# Reading a nanobody interface on a DUF7684 protein

The target, a DUF7684 domain-containing protein from Burkholderiales (possibly a single domain of it): MSYSGKIVLFSASGYRPERDDVFLRDLLAARIELFCAVGVDAEKWEDALDWICIGEDELGEYVIVTTAHKDESLAEVVAFAEAFETRVPHSVQVVHR

The starting nanobody: QVQLVESGGGLVRPGGSLRLSCAASGSIFIMKFMGWYRQAPGKQRELVARINKHGGQKYADSVKGRFTISRDNAKNAVYLQMNSLKPEDTAVYYCNALVYLRRGPFYWGQGTQVTVSS

Predicted starting complex, target first:
Amino acid sequence: MSYSGKIVLFSASGYRPERDDVFLRDLLAARIELFCAVGVDAEKWEDALDWICIGEDELGEYVIVTTAHKDESLAEVVAFAEAFETRVPHSVQVVHR
Amino acid sequence: QVQLVESGGGLVRPGGSLRLSCAASGSIFIMKFMGWYRQAPGKQRELVARINKHGGQKYADSVKGRFTISRDNAKNAVYLQMNSLKPEDTAVYYCNALVYLRRGPFYWGQGTQVTVSS
Repeated sequence: MSYSGKIVLFSASGYRPERDDVFLRDLLAARIELFCAVGVDAEKWEDALDWICIGEDELGEYVIVTTAHKDESLAEVVAFAEAFETRVPHSVQVVHR
Repeated sequence: QVQLVESGGGLVRPGGSLRLSCAASGSIFIMKFMGWYRQAPGKQRELVARINKHGGQKYADSVKGRFTISRDNAKNAVYLQMNSLKPEDTAVYYCNALVYLRRGPFYWGQGTQVTVSS
């Protein structure tokens, strides 16, 4: 699946490592620039991608900017991501999980 | 920019203890990760411990149970309590940090020497 450099993750059911870590590693492999989590477990989603980015045996040569939005609507977070300045322009892609 | 300053290194006998401190300063005060790495002569730099902004911790297997990482968010500081020190813990210890809302790279301190010897 092709990912935009700006991802807003809307989490309906929460973060589950066995289901979701492959998806997060795919985001890192795609070298996206921004990941914003909203909904259930937003902070856990942020933390999970952060730990994946820095790796176990390495400092991570590429680190995604991550945010967690506990008290904001999806529309508010999309607006935040749209306004966030990245190295190159990206449209915001919403991913539901 | 962020500056990281380590302190607390020194010479200690086997079985002794040291406490390392690292203070961060600069225009950005939210550290997504802070941690300690070490490098002994002739060896690759290795992770000792990391702590994220929420207190989640990770340790190298060789130091589990002996070392404790902690942080003080109000002071932008991270600490490493090192107990039951062994000669194999001898190394230069480096503080590092990753800043919130910023893509890499990590910021690094200049290092502090820890020597464990009889």

The site combines an acidic helix bearing Trp51 and Ile54, a loop running from Gly55 to Ile64, a short strand, and a patch around Glu33, Phe84 and Arg87. Residues are numbered sequentially along each chain, without an antibody numbering scheme.

Every structure and binding effect here is a computed prediction, not a measurement. Each candidate makes one or more swaps in the working design, the best binder so far, and is compared with it.

## Around the target's Trp51, Ile54 and Leu59

Q: Phe106, in the binder's CDR3, rests against the target's Ile54 and Leu59. Would leucine in its place be a step backward?

A: Yes, predicted binding worsens, so phenylalanine stays. Leucine touches the target's Leu59 and Gly60 but loses Ile54. The smaller side chain probably cannot span this hydrophobic patch as a ring does.

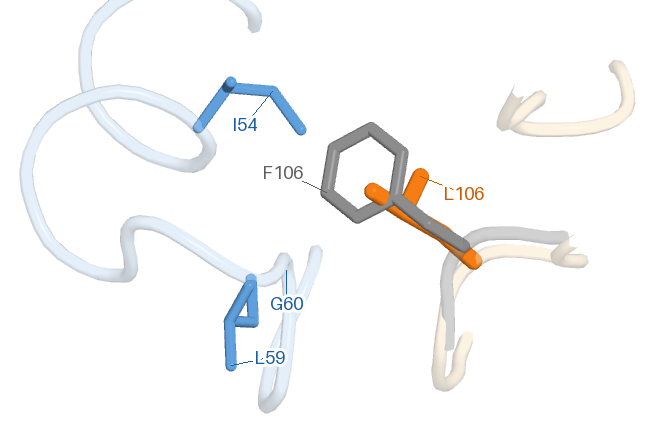
Leucine (new, orange) in place of Phe106 (old, gray), beside the target's Ile54, Leu59 and Gly60 (blue). Only one of the repeated predictions is pictured each time, with dashes for its possible hydrogen bonds; the discussion ignores those that don't recur across predictions.

Q: Lys58, in CDR2, lies against the target's Trp51 and forms a salt bridge with its Glu56. Is arginine here likely to hurt?

A: No, it should actually help, and it joins the working design. Arginine keeps the Trp51 contact but loses the salt bridge, while the binder's Tyr100 gains a hydrogen bond to the target's Glu46 and its Lys32 loses one to Thr66. Arginine's flat, charged tip may suit the tryptophan ring better.

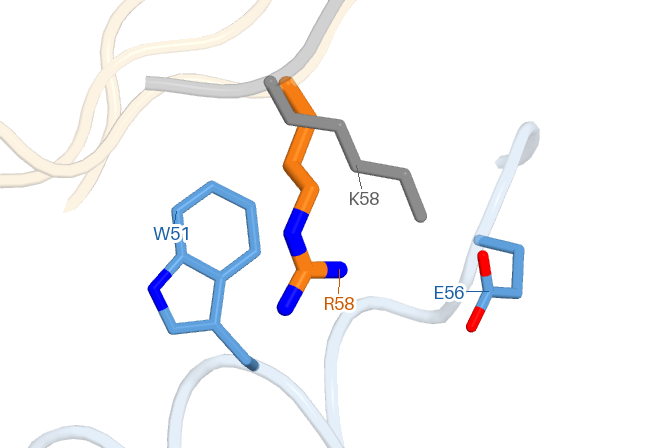
Arginine in place of Lys58, with the target's Trp51 and Glu56.

Q: What's the likely effect of threonine in place of the new Arg58, which leans on the target's Trp51?

A: Likely a large loss in binding, so arginine stays. Threonine still touches Trp51, but the binder's Tyr100 loses its bond to the target's Glu46. Length and positive charge, shared by lysine and arginine, seem to matter beyond simply making contact.

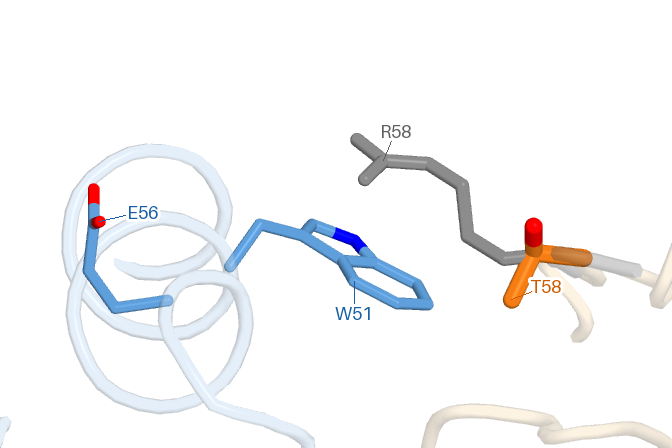
Threonine in place of Arg58, with the target's Trp51 and Glu56.

Q: The binder's Arg50, in CDR2, lies across the target's Trp51 and Ile54 and hydrogen-bonds to its Glu58 backbone. If tyrosine took its place, would binding suffer?

A: Yes, predicted binding suffers badly, and the swap is dropped. Tyrosine keeps the packing but not the backbone bond. A rigid, neutral ring is probably a poor substitute for a flexible, positive donor beside this acidic loop.

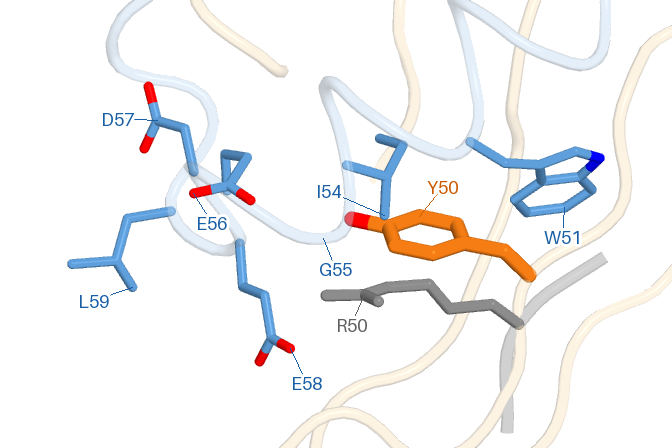
Tyrosine in place of the binder's Arg50, with the target's Trp51, Ile54 and Gly55 through Leu59.

## The target's Asp50 and the neighboring loop

Q: Lys32, in CDR1, forms a salt bridge with the target's Asp50 and hydrogen-bonds to its Ile64 backbone. Is glutamine in its place predicted to strengthen or weaken binding?

A: Predicted to weaken it greatly, so lysine stays. The model finds no trustworthy placement for this binder, leaving no new contacts to read. Losing the charge opposite Asp50 is a plausible cause.

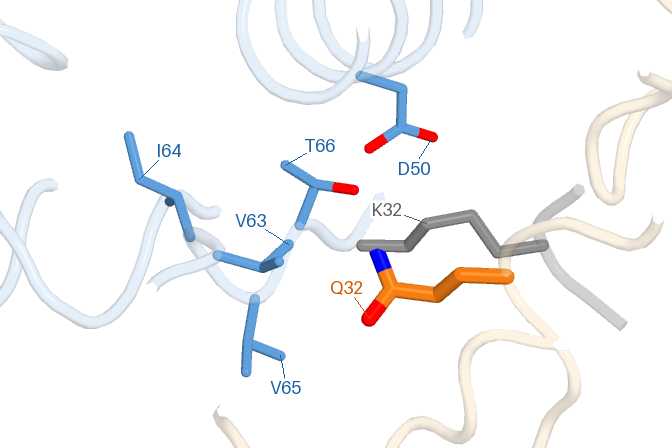
Glutamine in place of Lys32, with the target's Asp50 and Val63 through Thr66.

Q: Would tyrosine in place of the binder's Phe106, which covers the target's Ile54 and Leu59, be a step backward?

A: No, a predicted step forward, and it enters the working design. The ring keeps its packing and gains a hydrogen bond to the target's Gly60 backbone. The added hydroxyl appears to provide a polar anchor without sacrificing the coverage that leucine lost.

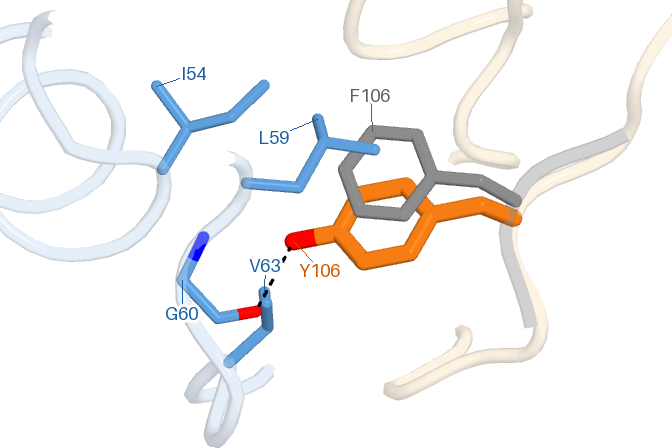
Tyrosine in place of Phe106, with the target's Ile54, Leu59, Gly60 and Val63.

Q: With Tyr106 present, the binder's Lys32 still engages the target's Asp50 and Ile64 backbone. Is glutamine in place of Lys32 likely to hurt now?

A: Yes, it likely hurts a great deal, and is set aside. Again the predicted placement is too uncertain to interpret. Tyr106 apparently cannot make up for the missing lysine.

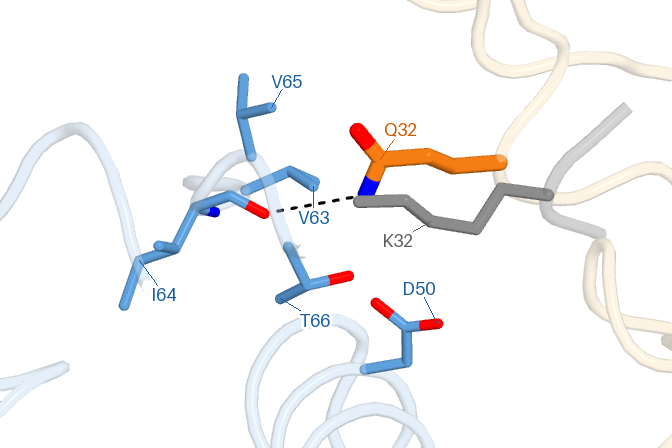
Glutamine in place of Lys32, near the target's Asp50, Ile64 and Thr66.

## CDR2 and the middle of CDR3

Q: In CDR3, Tyr100 only grazes the target's Glu46, Thr66 and Thr67. Arg103 forms a salt bridge with the target's Glu33 and touches Tyr62 and Val63, but sits near the like-charged Arg87. What's the likely effect of isoleucine in place of Tyr100 together with phenylalanine in place of Arg103?

A: Likely a large loss, and neither is kept. Isoleucine merely brushes Glu46, while phenylalanine settles against the target's Glu33, Val65, Phe84, Thr86 and Arg87, with a backbone hydrogen bond to the last. This candidate alone cannot show which swap is responsible.

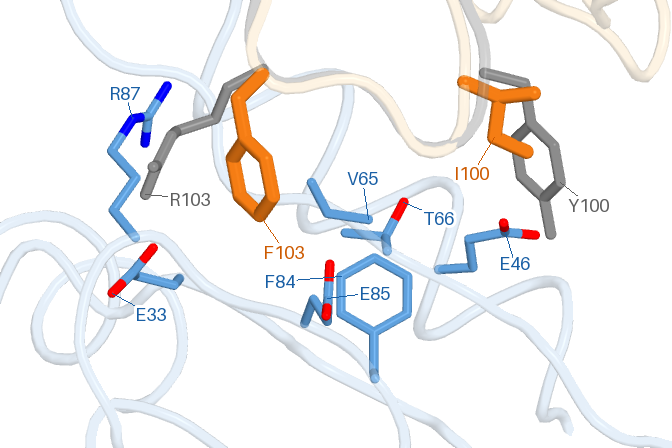
Phenylalanine in place of Arg103 and isoleucine in place of Tyr100, with target residues including Glu33, Glu46, Phe84 and Arg87.

Q: Asn52, in CDR2, hydrogen-bonds to the target's Asp47 and touches its Trp51. If leucine took its place, would binding suffer?

A: Yes, the predicted loss is severe, so asparagine stays. Leucine touches both residues but cannot make the hydrogen bond, and the binder's Phe33 slips off the target's Asp50 and Trp51. A greasy side chain beside a carboxylate probably unsettles the neighboring packing.

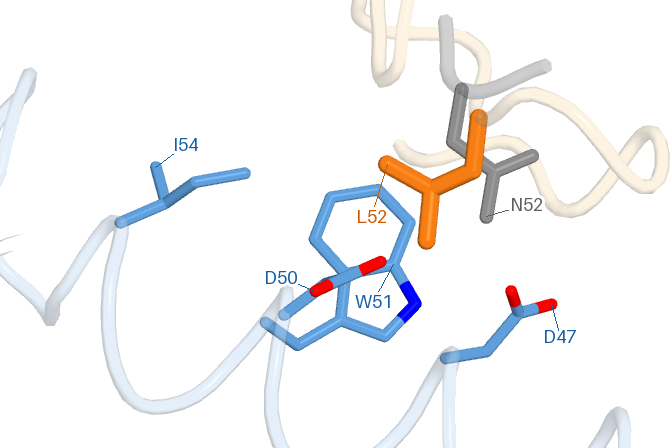
Leucine in place of Asn52, with the target's Asp47, Asp50, Trp51 and Ile54.

Q: The binder's Arg50 covers the target's Trp51 and Ile54, and now bonds to the backbone of its Gly55 and Glu56. Is histidine here predicted to strengthen or weaken binding?

A: Predicted to weaken it, so arginine remains. Histidine keeps only Trp51, although the binder's Arg58 picks up a bond to the Gly55 backbone. Like tyrosine, it seems unable to match arginine's reach into the loop.

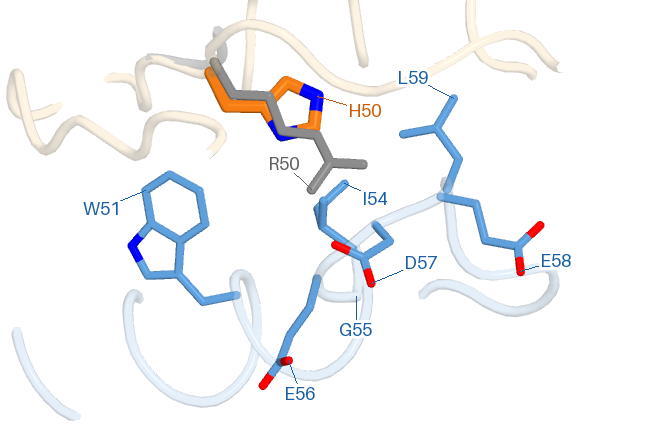
Histidine in place of the binder's Arg50, with the target's Trp51, Ile54 and Gly55 through Leu59.

Q: The binder's Arg103 pairs with the target's Glu33, close to its Arg87. Would phenylalanine in its place, with no other swap, be a step backward?

A: No, the prediction is more like standing still, and the working design is unchanged. The ring nestles against the target's Glu33, Val65, Phe84, Thr86 and Arg87. New packing and relief from repulsion may offset the lost salt bridge. This points to isoleucine at 100 as the likely problem in the earlier pair.

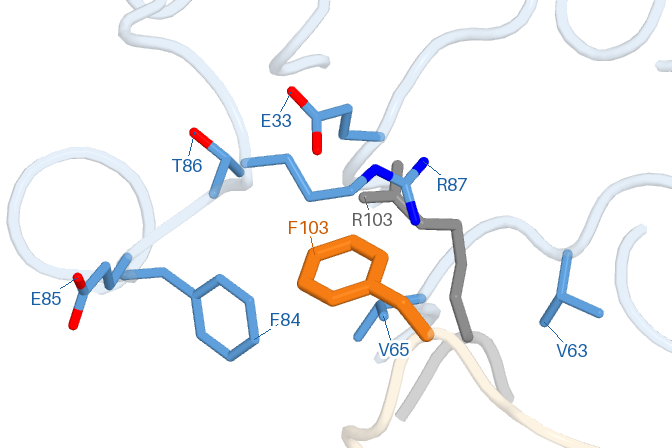
Phenylalanine in place of Arg103, with target residues including Glu33, Val65, Phe84 and Arg87.

Q: Leu98, in CDR3, touches the target's Val63, while the binder's Arg103 contacts the target's Glu33, Tyr62 and Val63. Is valine in place of Leu98 plus threonine in place of Arg103 likely to hurt?

A: Yes, it likely hurts badly, and both are dropped. Valine contacts the target's Ile54 instead, and threonine hardly reaches the surface. Shortening both side chains may leave gaps, but their effects cannot be separated.

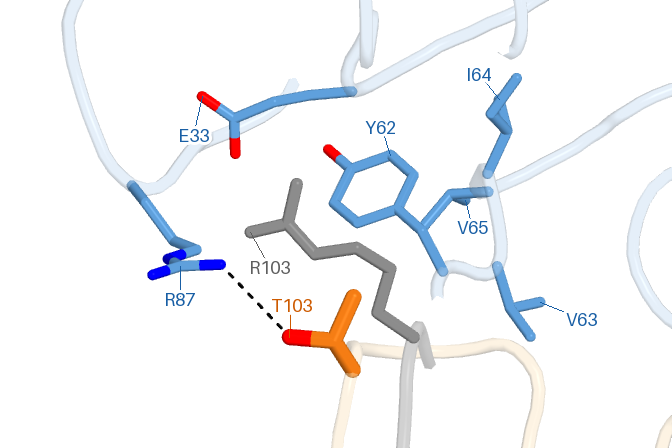
Threonine in place of Arg103, with the target's Glu33, Tyr62 through Val65, and Arg87.

## Along CDR1, CDR2 and CDR3

Q: Ile28, in CDR1, has no consistent target contact, and the binder's Arg103 still pairs with the target's Glu33. What's the likely effect of asparagine in place of Ile28 together with phenylalanine in place of Arg103?

A: Likely a gain in binding, and both join the working design. Phenylalanine occupies the same patch as before, and asparagine makes no lasting contact. Since phenylalanine alone changes little, the gain seems to need Asn28, alone or in combination. The contacts do not explain why.

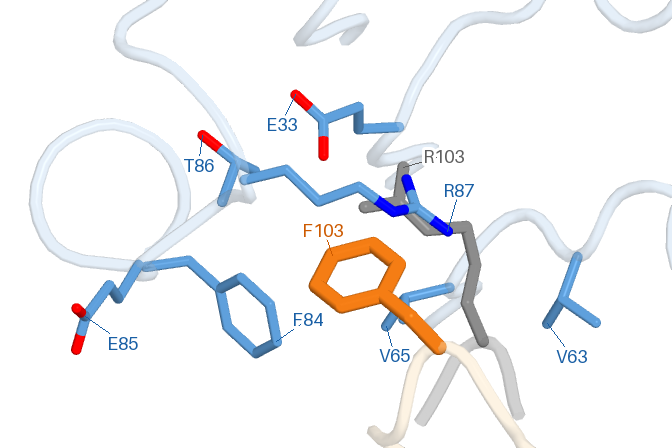
Phenylalanine in place of Arg103, beside the target's Glu33, Val65, Phe84, Thr86 and Arg87.

Q: In this working design, Lys32 retains its links to the target's Asp50 and Ile64 backbone. If glutamine took its place, would binding suffer?

A: Yes, predicted binding falls sharply, so lysine stays. This time the contacts are readable: glutamine hydrogen-bonds to the target's Glu46, Asp50 and Thr66, while the binder's Phe33 loses its hold on Asp50 and Trp51. Neutral hydrogen bonds apparently cannot replace the salt bridge.

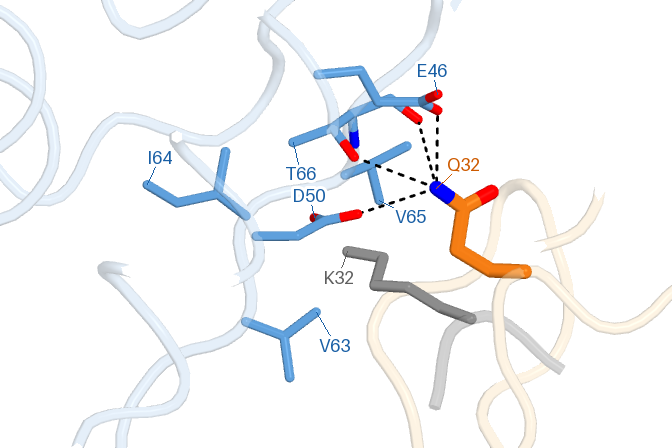
Glutamine in place of Lys32, with the target's Glu46, Asp50 and Val63 through Thr66.

Q: Gly104, in CDR3, just skims the target's Val63. Is alanine in its place predicted to strengthen or weaken binding?

A: Predicted to weaken it greatly, so glycine stays. Alanine makes no consistent contact. The binder's Phe103 leaves the target's Glu33 and Val65, although its Arg102 gains a salt bridge with Glu85. Glycine may permit a backbone shape that positions the neighboring ring.

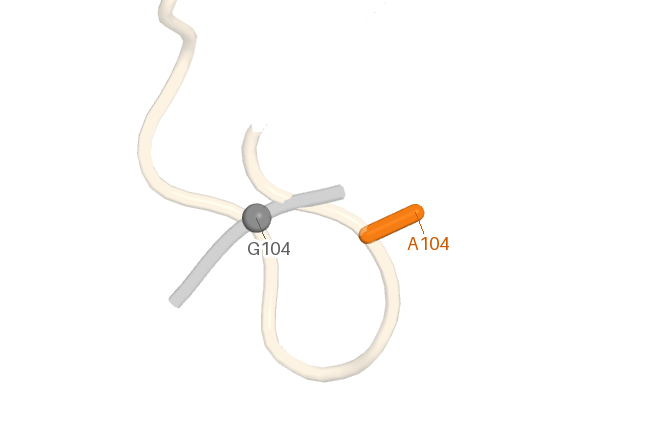
Alanine in place of Gly104, with no target residue near enough to show.

Q: Would arginine in place of the binder's Lys32, partner to the target's Asp50 and Ile64 backbone, be a step backward?

A: Yes, predicted binding worsens, and lysine is kept. Arginine preserves both the salt bridge and the backbone bond, so the contacts leave the loss unexplained. The site may need positive charge yet accommodate lysine's compact tip better.

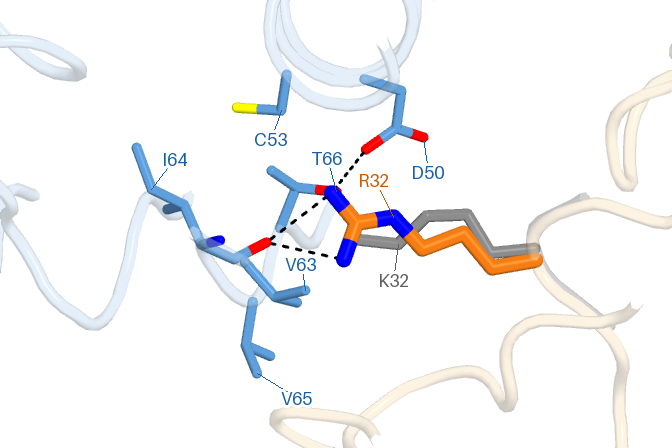
Arginine in place of Lys32, with the target's Asp50, Cys53 and Val63 through Thr66.

Q: Gln57, in CDR2, only brushes the target's Trp51. Is threonine in its place likely to hurt?

A: No, predicted binding stays about the same, and the swap is not carried forward. Threonine's contact is equally faint, suggesting that this peripheral position contributes little.

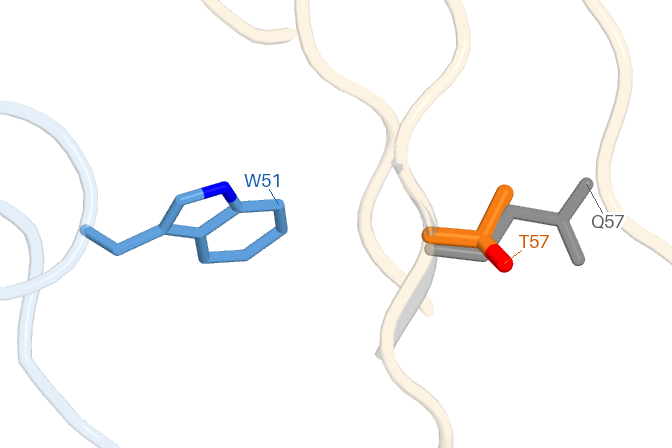
Threonine in place of Gln57, with the target's Trp51.

Q: The binder's Lys32 holds the target's Asp50 and Ile64 backbone, and its Asn52 meets the target's Asp47 and Trp51. What's the likely effect of glutamine in place of Lys32 plus leucine in place of Asn52?

A: Likely a large loss, as with each alone, and neither is kept. Glutamine hydrogen-bonds to the target's Asp50, Thr66 and Ile64 backbone, and leucine lies against Asp47, Asp50 and Trp51. But the salt bridge and the Asp47 bond are gone, and the binder's Arg50 loses backbone bonds too. Added contacts seem unable to replace well-matched ones.

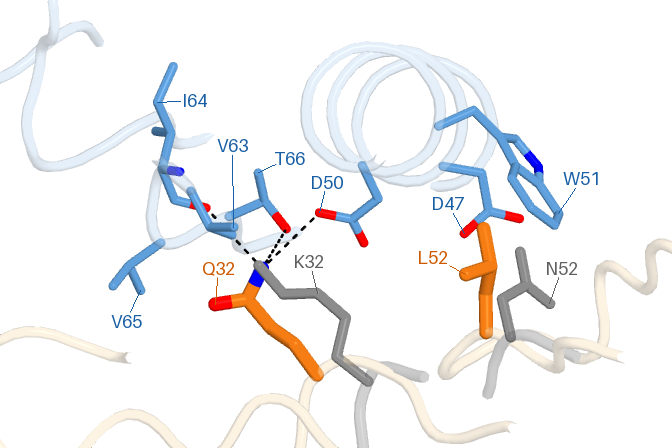
Glutamine in place of Lys32 and leucine in place of Asn52, with target residues including Asp47, Asp50, Trp51 and Thr66.

Q: The binder's Tyr106 covers the target's Ile54 and Leu59 and bonds to its Gly60 backbone. If serine took its place, would binding suffer?

A: Yes, the predicted drop is steep, so tyrosine stays. Serine scarcely reaches Leu59, and the binder's Phe103 loses the target's Phe84 and Thr86. A hydroxyl appears useful here only with a ring to carry it across the patch.

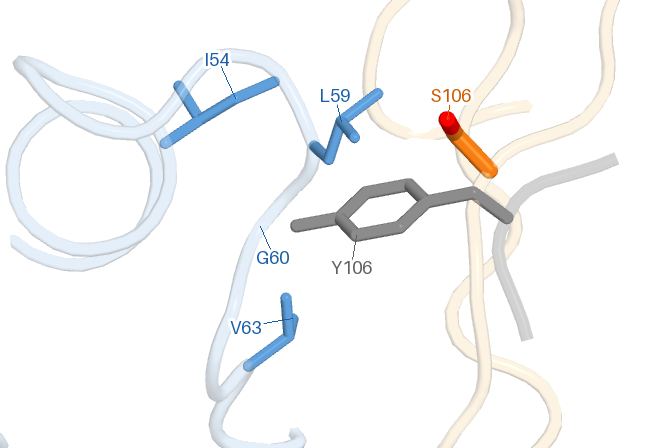
Serine in place of Tyr106, with the target's Ile54, Leu59, Gly60 and Val63.

## The whole interface

The best design overall carries asparagine in place of Ile28, arginine in place of Lys58, phenylalanine in place of Arg103 and tyrosine in place of Phe106. It is predicted to bind far better than the start, with a confidently modelled interface.

Its sequence: QVQLVESGGGLVRPGGSLRLSCAASGSNFIMKFMGWYRQAPGKQRELVARINKHGGQRYADSVKGRFTISRDNAKNAVYLQMNSLKPEDTAVYYCNALVYLRFGPYYWGQGTQVTVSS

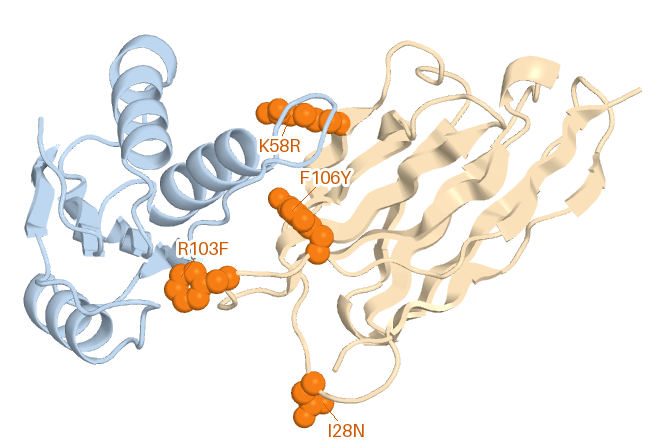
The final complex, with the target pale blue, the binder pale orange and side chains that differ from the start as orange spheres.

The predictions favor precisely placed positive charge against this acidic target: lysine at binder position 32 for the target's Asp50, arginine at 50 for the loop backbone, and arginine at 58 against Trp51. They also favor asparagine at 52 for the target's Asp47, and tyrosine at 106 to cover Ile54 and Leu59 while bonding to Gly60.

Position 103 accepts arginine or phenylalanine, with phenylalanine favored alongside Asn28, and 57 tolerates threonine. The binder's Phe33, Tyr37, Leu47, Lys53 and Trp108 also contact the target but are untested.

The predictions disfavor neutralizing or enlarging Lys32, putting tyrosine or histidine at 50 or leucine at 52, and shrinking 58 or 106. They also favor keeping Gly104 and probably Tyr100, even though both touch the target only lightly.